# Fitting a minibinder to a YchJ-like protein

How can a small helical protein cover a surface where aromatic rings lie among charged side chains? Burying the rings is generally favorable, but each polar group stripped of water needs a new partner. The surface here belongs to a YchJ-like middle NTF2-like domain-containing protein from Thermodesulfobacteriota, and the binder has 81 residues.

Target sequence: MNTGRNDPCPCGSTRKYKKCCASGEDGGVAIPAQLTPAELVRERGAAFCRGDFAFIYDSYHSDSPFRRTFPNRAEYLRYGASTLCDDFRIRECRILKERIAGKEAQVLFYLDTLYQGERSESFELSLFLLTDRGWRYHSSAKMDRGDFSGVIDDFDWDDFVTENGEISF

Starting binder: MTAFDLLVEFFQGLRKYPDAKNLEEAIDRLEKEEPDEFEELRKRAANKSDKELKNLLNQFGDEMSPFIQIVFKKLGKKKFR

Co-folded model of the target and the binder:
């Protein structure tokens, strides 16, 4: 469903969609504070598919490696709209597990992507940190789908293994 | 210098070109206008293994993969996953 430019923004702010989630400018995108980490994984995927790079930027925690790379929001937004949607496609994102412990959360999900004709299947373990404005994405670890012999839906926390056996957040 | 530090330094260099309309234009301008800086970045990138570059990709959401791959391709690296 596409939100009209003058409709109330679906993030729950009082701003019009064109001046909030659709703007792409430094003015902030209000991410609903009540989104769970699993919901945020889904919303980040949806935002990418529609080219909503403002949502993607604002979904990252301020201390994330991403924010160290792109401390200037407007700079990131200039690149996103021109470059990304045609060469990278999410074929499927399937939430498997979610665990929350105080101000930290982890989401385990399966991801099937296509980039420049090359398909990739992986399991991701994503770290989220709670802020006063809701959950924010920090970083991930990934495991190739091929390193797990079972059915995707049976994948559990103890099945997640990186190449080094280490998880770096 | 890690691959992550190199990525950060590369994007710092691109900040000289706030009027570039996209990433490729900004990179081309950096290469043309700061050839010594660009060559130093290329030399540093040559020292990064494919494993290290894959690990860099794993520190970000998958939507960053195209950005990171464009950067390192311009710095002389082959496609990595």
């Amino acid at each position: 469903m596409n939100t009209g430019r003058n409709d109330p923004c679906p993030c729950g702010s009082t701003r019009k969609y064109k001046k909030c989630c659709a703007s792409g400018e430094d003015g902030g995108v209000a991410i609903p504070a009540q989104l769970t980490p699993a919901e945020l994984v889904r919303e980040r995927g949806a935002a990418f598919c529609r080219g909503d790079f403002a949502f993607i930027y604002d979904s990252y925690h301020s201390d994330s490696p991403f924010r160290r790379t792109f401390p200037n929001r407007a700079e990131y937004l200039r690149y996103g709209a021109s470059t990304l949607c045609d060469d990278f496609r999410i074929r499927e994102c399937r939430i498997l597990k979610e665990r929350i412990a105080g101000k930290e959360a982890q989401v385990l999900f399966y991801l099937d992507t296509l980039y420049q004709g090359e398909r990739s299947e992986s399991f991701e373990l994503s770290l989220f940190l709670l802020t006063d404005r809701g959950w924010r994405y920090h970083s991930s670890a990934k495991m190739d789908r091929g390193d797990f012999s079972g059915v995707i839906d049976d994948f559990d926390w103890d099945d997640f293994v990186t190449e080094n056996g280490e998880i770096s957040f | 210098m890690t691959a992550f530090d190199l990525l950060v330094e590369f994007f710092q260099g691109l900040r000289k070109y706030p009027d570039a309309k996209n990433l490729e234009e900004a990179i081309d301008r950096l290469e043309k206008e700061e050839p010594d800086e660009f060559e130093e970045l290329r030399k540093r990138a040559a020292n990064k293994s494919d494993k290290e570059l894959k690990n860099l990709l794993n520190q970000f959401g998958d939507e960053m993969s195209p950005f990171i791959q464009i950067v390192f391709k311009k710095l002389g690296k082959k496609k990595f996953r």

All structures are modelled, and every effect on binding comes from a computed interface score rather than an experiment. Each variant is made from, and compared with, the working design, meaning the best one so far.

## E63M and R81N

What happens when two charged binder residues become neutral?

Predicted affinity decreases sharply. Binder E63, in helix 5, forms a salt bridge with target R44 and a hydrogen bond with target Y60. Methionine makes neither, lying instead against target G45, F48, I90 and L111. At the binder's tail, N81 loses the arginine's hydrogen bond to target S120. Either mutation could contribute, and the starting design stays.

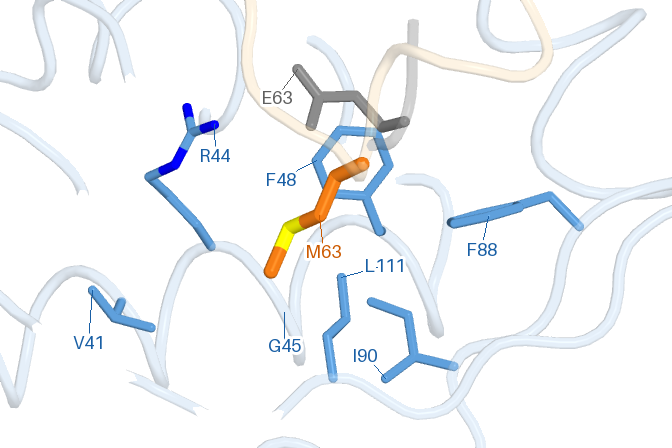
E63M, with the old side chain in gray, the new one in orange, and target residues including R44, F48 and I90 in blue. Only one of the repeated predictions is pictured each time, with dashes for its possible hydrogen bonds; the text follows the consensus of the predictions, so the two can differ.

## P66V

Can valine stand in for the proline in binder helix 5?

This variant scores below the working design. Both side chains touch target L84, F88 and Y115, so the local contacts do not explain the drop. Proline's rigid backbone may help position the helix. Elsewhere, binder K54 loses its salt bridge to target D144.

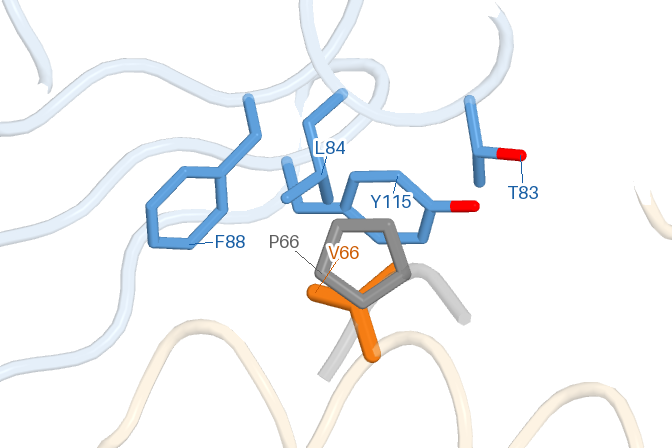
P66V beside target T83, L84, F88 and Y115.

## N58Q and I70K

How does the binder fare with a longer amide in helix 4 and a lysine in helix 5?

The pair is predicted to be deleterious. Binder N58 rests against target K142, whereas Q58 meets target A141 and pairs its backbone with that of S140. Binder position 70 only grazes target T83 before and after. The salt bridge to target D144 disappears again, but the two mutations cannot be judged separately.

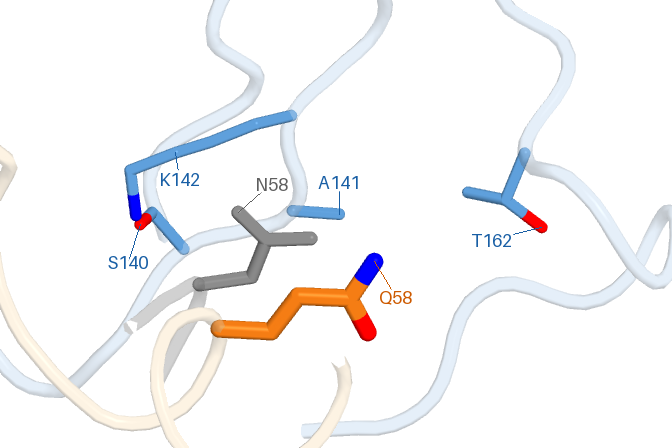
N58Q near target S140, A141 and K142.

## L23I and K79Q

What follows from changing a leucine in binder helix 2 to isoleucine and neutralizing a tail lysine?

The result is far inferior by the score. Binder I23 keeps the contact with target Y79 and also reaches L84. However, binder Q79 gives up the lysine's salt bridge to target E118, and the bridge to target D144 goes too. Lost ion pairs may outweigh the added packing, although isoleucine also suits helices less well than leucine.

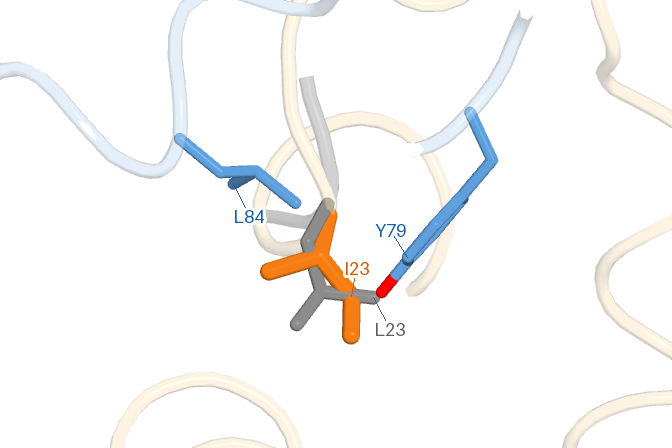
L23I with target Y79 and L84, the old binder superimposed on the new pose.

## D62A

What does trimming an aspartate in binder helix 5 to alanine do?

Predicted affinity increases, and D62A enters the working design. The aspartate pairs with target K142, but it also sits near the negative target E124 and against nonpolar F88 and L111. Alanine only brushes these residues, while the backbones of binder N58 and F60 gain hydrogen bonds to target S140. Relief from repulsion and charge burial plausibly repays the lost salt bridge.

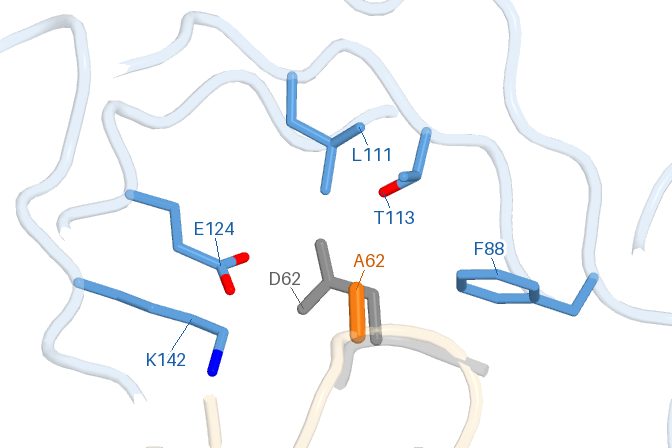
D62A among target F88, L111, E124 and K142.

## N22D

Does a negative charge at binder loop position 22 matter?

The mutation is predicted to be neutral and is not kept. Asparagine and aspartate both make only glancing contact with target Y79 and S82, which suggests little to gain or lose here.

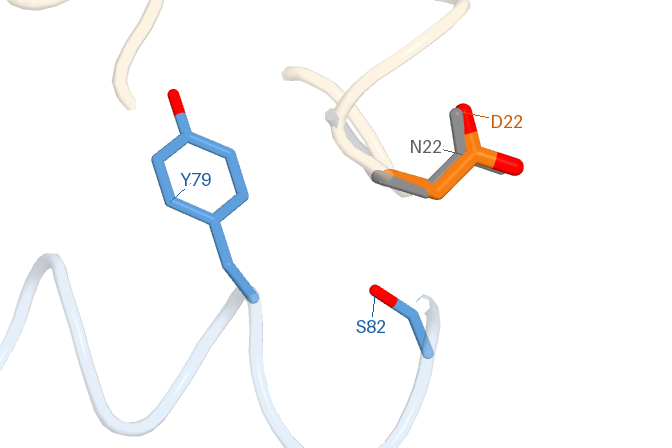
N22D near target Y79 and S82.

## E63R

How does the interface respond to charge reversal at binder position 63?

The variant scores far below the working design. Its placement on the target is too uncertain for new contacts to be read. A reasonable inference is that arginine removes the partner of target R44 and brings a bulky like charge toward it.

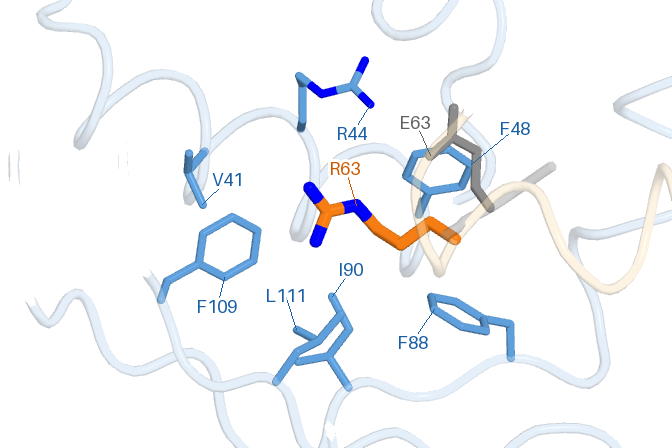
E63R with target R44, F48, F88 and I90.

## F11Y and E63M

What if methionine at binder position 63 accompanies a tyrosine in helix 1?

Together they are predicted to be strongly deleterious. Binder Y11 retains contact with target T69 and F70 but loses Y79. Binder M63 touches target R44 without balancing its charge, and lacks the glutamate's hydrogen bond to target Y60. This variant cannot divide the cost between those losses.

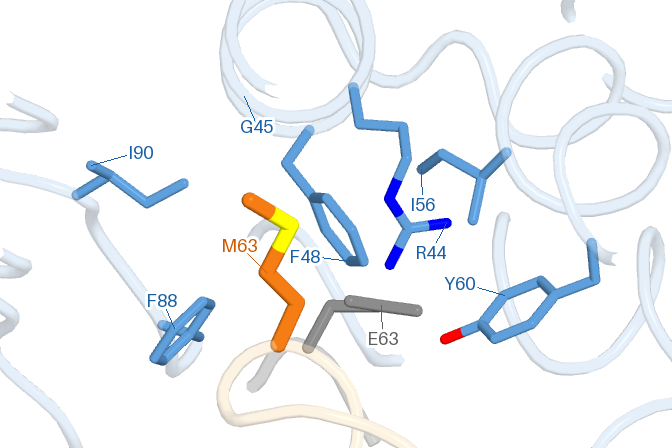
E63M amid target R44, F48, Y60 and I90.

## L23I and P66K

What is the effect of pairing isoleucine in binder helix 2 with lysine in place of the helix 5 proline?

A large decrease in predicted affinity follows. This time binder I23 has no stable target contact, losing the leucine's hold on target Y79. Binder K66 still meets target F88 and Y115 but leaves L84. Poorer packing and a charge in a largely nonpolar spot may both contribute.

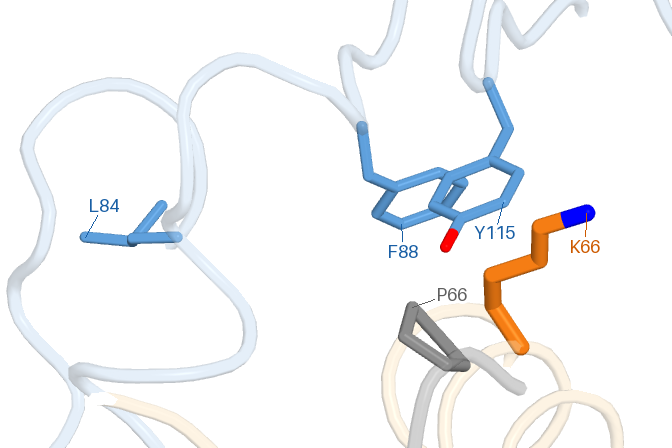
P66K beside target L84, F88 and Y115.

## L23N and G61F

Can the binder take a polar residue in helix 2 and an aromatic ring in the loop before helix 5?

By the score, this variant is much inferior, and no reliable binding arrangement emerges. In the working design, binder L23 leans on target Y79, and the G61 backbone bonds to target Y60 and Y137. Asparagine may cover the first site poorly and phenylalanine may crowd the second, but both ideas are conjecture.

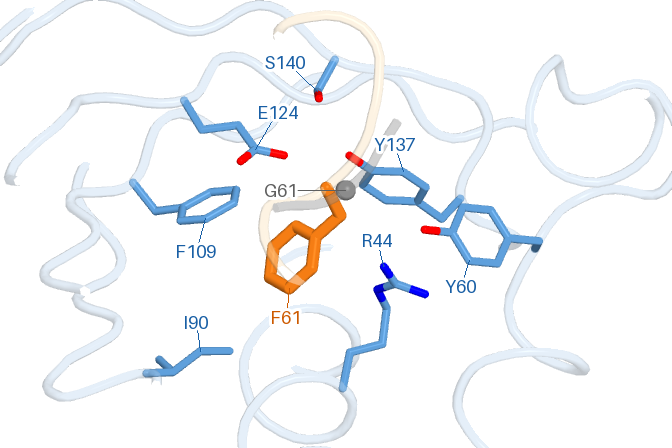
G61F with target R44, Y60, Y137 and S140.

## L7Y and L23Y

How do tyrosines compare with the leucines in binder helices 1 and 2?

They score far below the working design. Binder position 7 still touches target T69, and position 23 still touches target Y79. Elsewhere, binder F67 loses contact with target F70 and Y76, suggesting that the larger rings disturb neighboring aromatic packing.

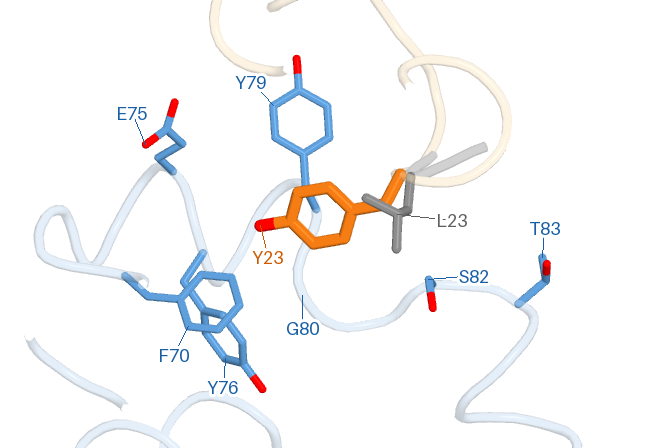
L23Y near target F70, Y76, Y79 and T83.

## E63M

What does methionine at binder position 63 do alone?

Predicted affinity decreases steeply. Methionine lies against target R44, F48 and I90, but the glutamate's salt bridge and hydrogen bond vanish, as do binder backbone bonds to target S140 and K142. Taken with E63R, this isolated mutation suggests that the pocket favors a carboxylate despite its many nonpolar residues.

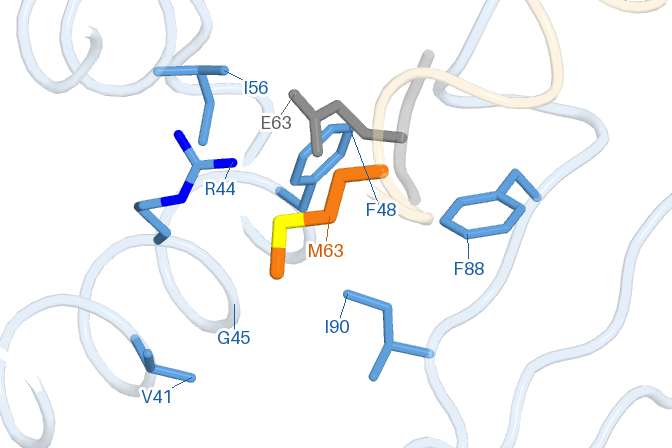
E63M among target R44, F48, I56 and I90.

## N55Q and G61S

What comes of lengthening an amide in binder helix 4 and giving the loop glycine a small polar side chain?

The pair is predicted to be beneficial, and both mutations join D62A in the working design. Where glycine bonds through its backbone alone, binder S61 hydrogen-bonds to target Y60 with its side chain, rests on Y137 and makes a backbone bond to S140. Binder N58 also pairs its backbone with target K142. Binder Q55 merely approaches target N164, so serine seems the likelier contributor, though it is not tested alone.

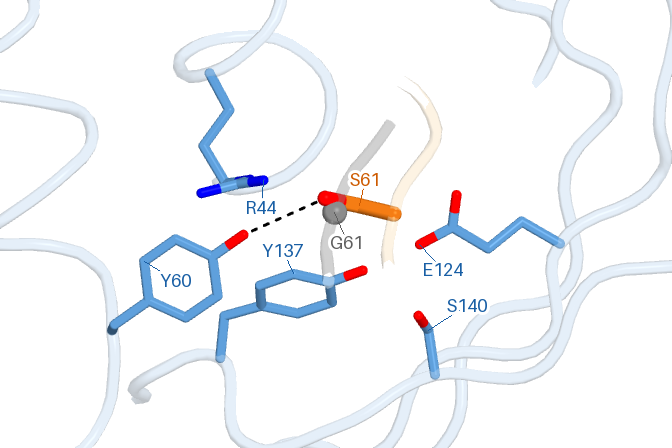
G61S beside target Y60, Y137 and S140.

## F4I, Q55T and F60E

What happens when two binder phenylalanines are replaced and position 55 becomes threonine?

The combination is predicted to be highly deleterious. In helix 1, binder I4 keeps target P65 but loses R68, and binder L7 leaves target T69. In the loop, binder E60 loses target P65 and moves its backbone bond from target K142 to S140. Binder T55 remains peripheral. A looser helix 1 and the new charge are both possible causes.

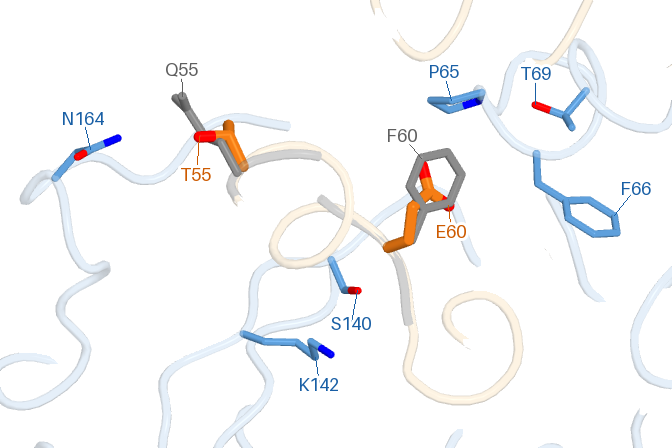
F60E and Q55T with target P65, S140, K142 and N164.

## K21E, N22D and F60H

How does a more acidic loop before binder helix 2 combine with histidine at position 60?

This variant is superior by the score, and all three mutations carry forward. Binder E21 lightly contacts target M1, R78 and S82, while binder D22 stays at the margin. Binder H60 keeps the backbone bond to target K142 but gives up packing against P65. The contacts do not clearly explain the gain. Attraction toward target R78 is possible, although N22D alone is neutral by the score in an earlier variant.

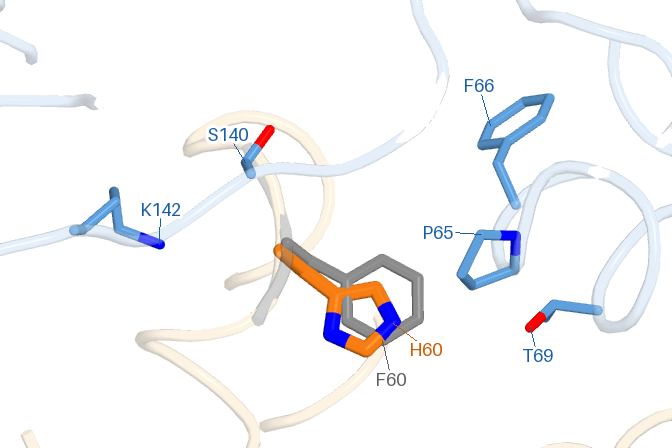
F60H near target P65, F66, S140 and K142.

## F11W

Does tryptophan suit position 11 in binder helix 1?

It scores below phenylalanine. Like the earlier tyrosine, it holds target T69 and F70 but misses Y79. Nearby, binder R15 loses its bond to the backbone of target T69 and its contact with P71. The smaller ring appears to fit better.

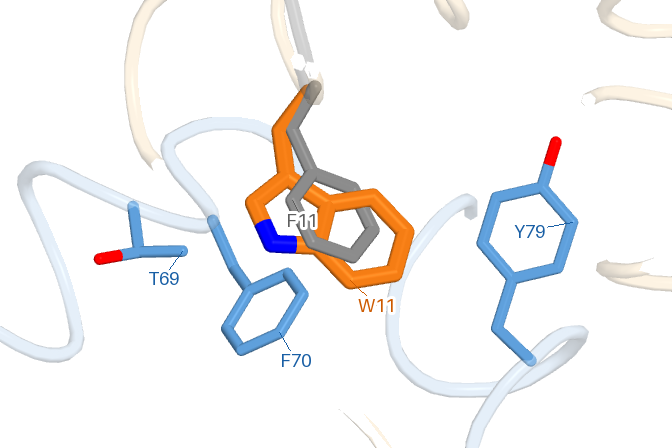
F11W with target T69, F70 and Y79.

## Q59H and M64H

What do histidines in binder helices 4 and 5 bring?

Predicted affinity decreases greatly. Binder H59, like the glutamine, only skims the target. Binder M64 nestles against target F66 and F70, whereas H64 leaves F70 and hydrogen-bonds to target Y60 and Y76. Binder F11 and R15 also lose contacts. The new bonds may not repay burying a polar ring, though neither histidine is tested separately.

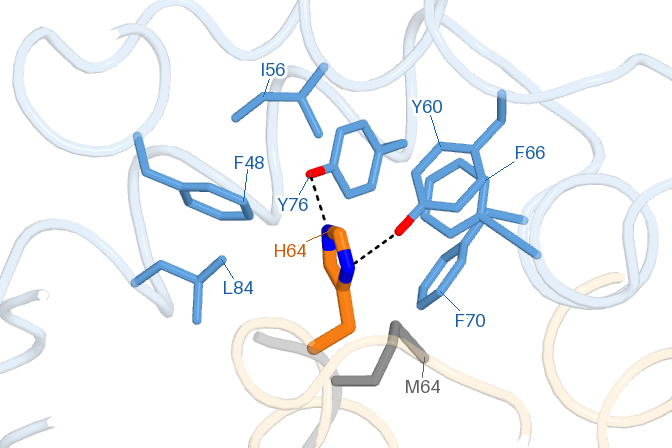
M64H among target Y60, F66, F70 and Y76.

## N58H

How does histidine compare with asparagine at position 58 in binder helix 4?

The two score about level, so the working design keeps asparagine. Histidine preserves the backbone pairing with target K142 and trades packing on that residue for a hydrogen bond to target D144, apparently an even exchange.

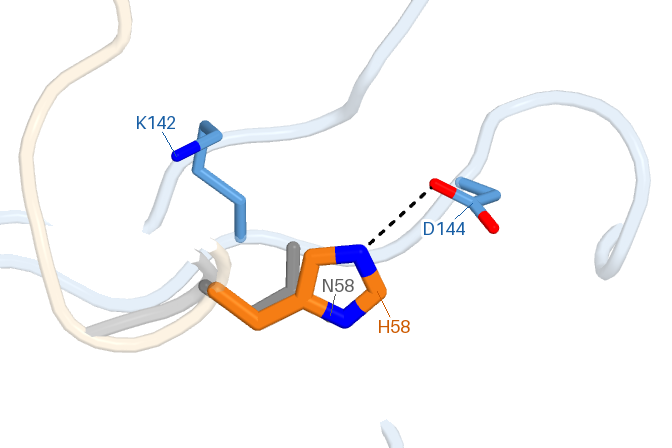
N58H beside target K142 and D144.

## The resulting design

The best design overall carries K21E, N22D, N55Q, F60H, G61S and D62A. It scores far above the start, and its interface is predicted with confidence.

Final binder: MTAFDLLVEFFQGLRKYPDAEDLEEAIDRLEKEEPDEFEELRKRAANKSDKELKQLLNQHSAEMSPFIQIVFKKLGKKKFR

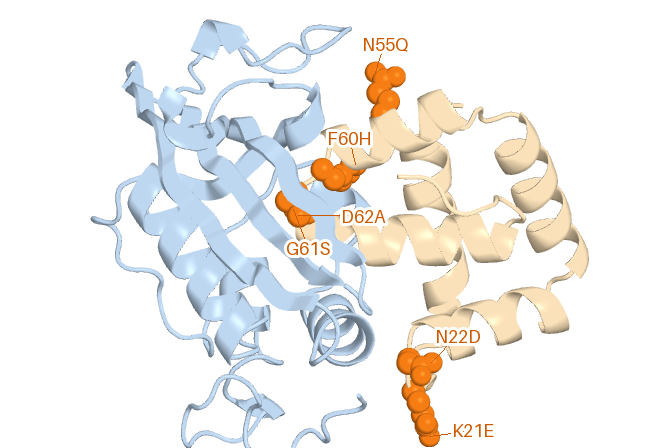
The final complex, with the target in pale blue, the binder in pale orange, and side chains that differ from the start as orange spheres.

## What this target wants from a binder

The predictions most clearly favor glutamate at binder position 63, where it pairs with target R44 and Y60. Next door at position 62, near target E124, they prefer alanine to aspartate. Adjacent acids can thus have opposite value, even when each forms a salt bridge. Serine at binder position 61 is favored in combination, and the backbones of binder residues 57, 58 and 60 bond to target K142.

Over the target's aromatic patch of F66, F70, Y76 and Y79, the predictions favor well-fitted nonpolar side chains: binder F11, L23, M64 and F67, flanked by F4, L7 and P66. Single mutations support F11 and P66, while the case for the others rests on combined mutations or modelled contacts. At the rim, binder R15, K54 and K79 supply positive partners for target E75, D144 and E118.

The predictions disfavor methionine or arginine at binder position 63, a larger ring at 11, and replacing the proline at 66. Less directly, they warn against bulk at 61, polar residues at 23 or 64, and removing salt bridges at the rim.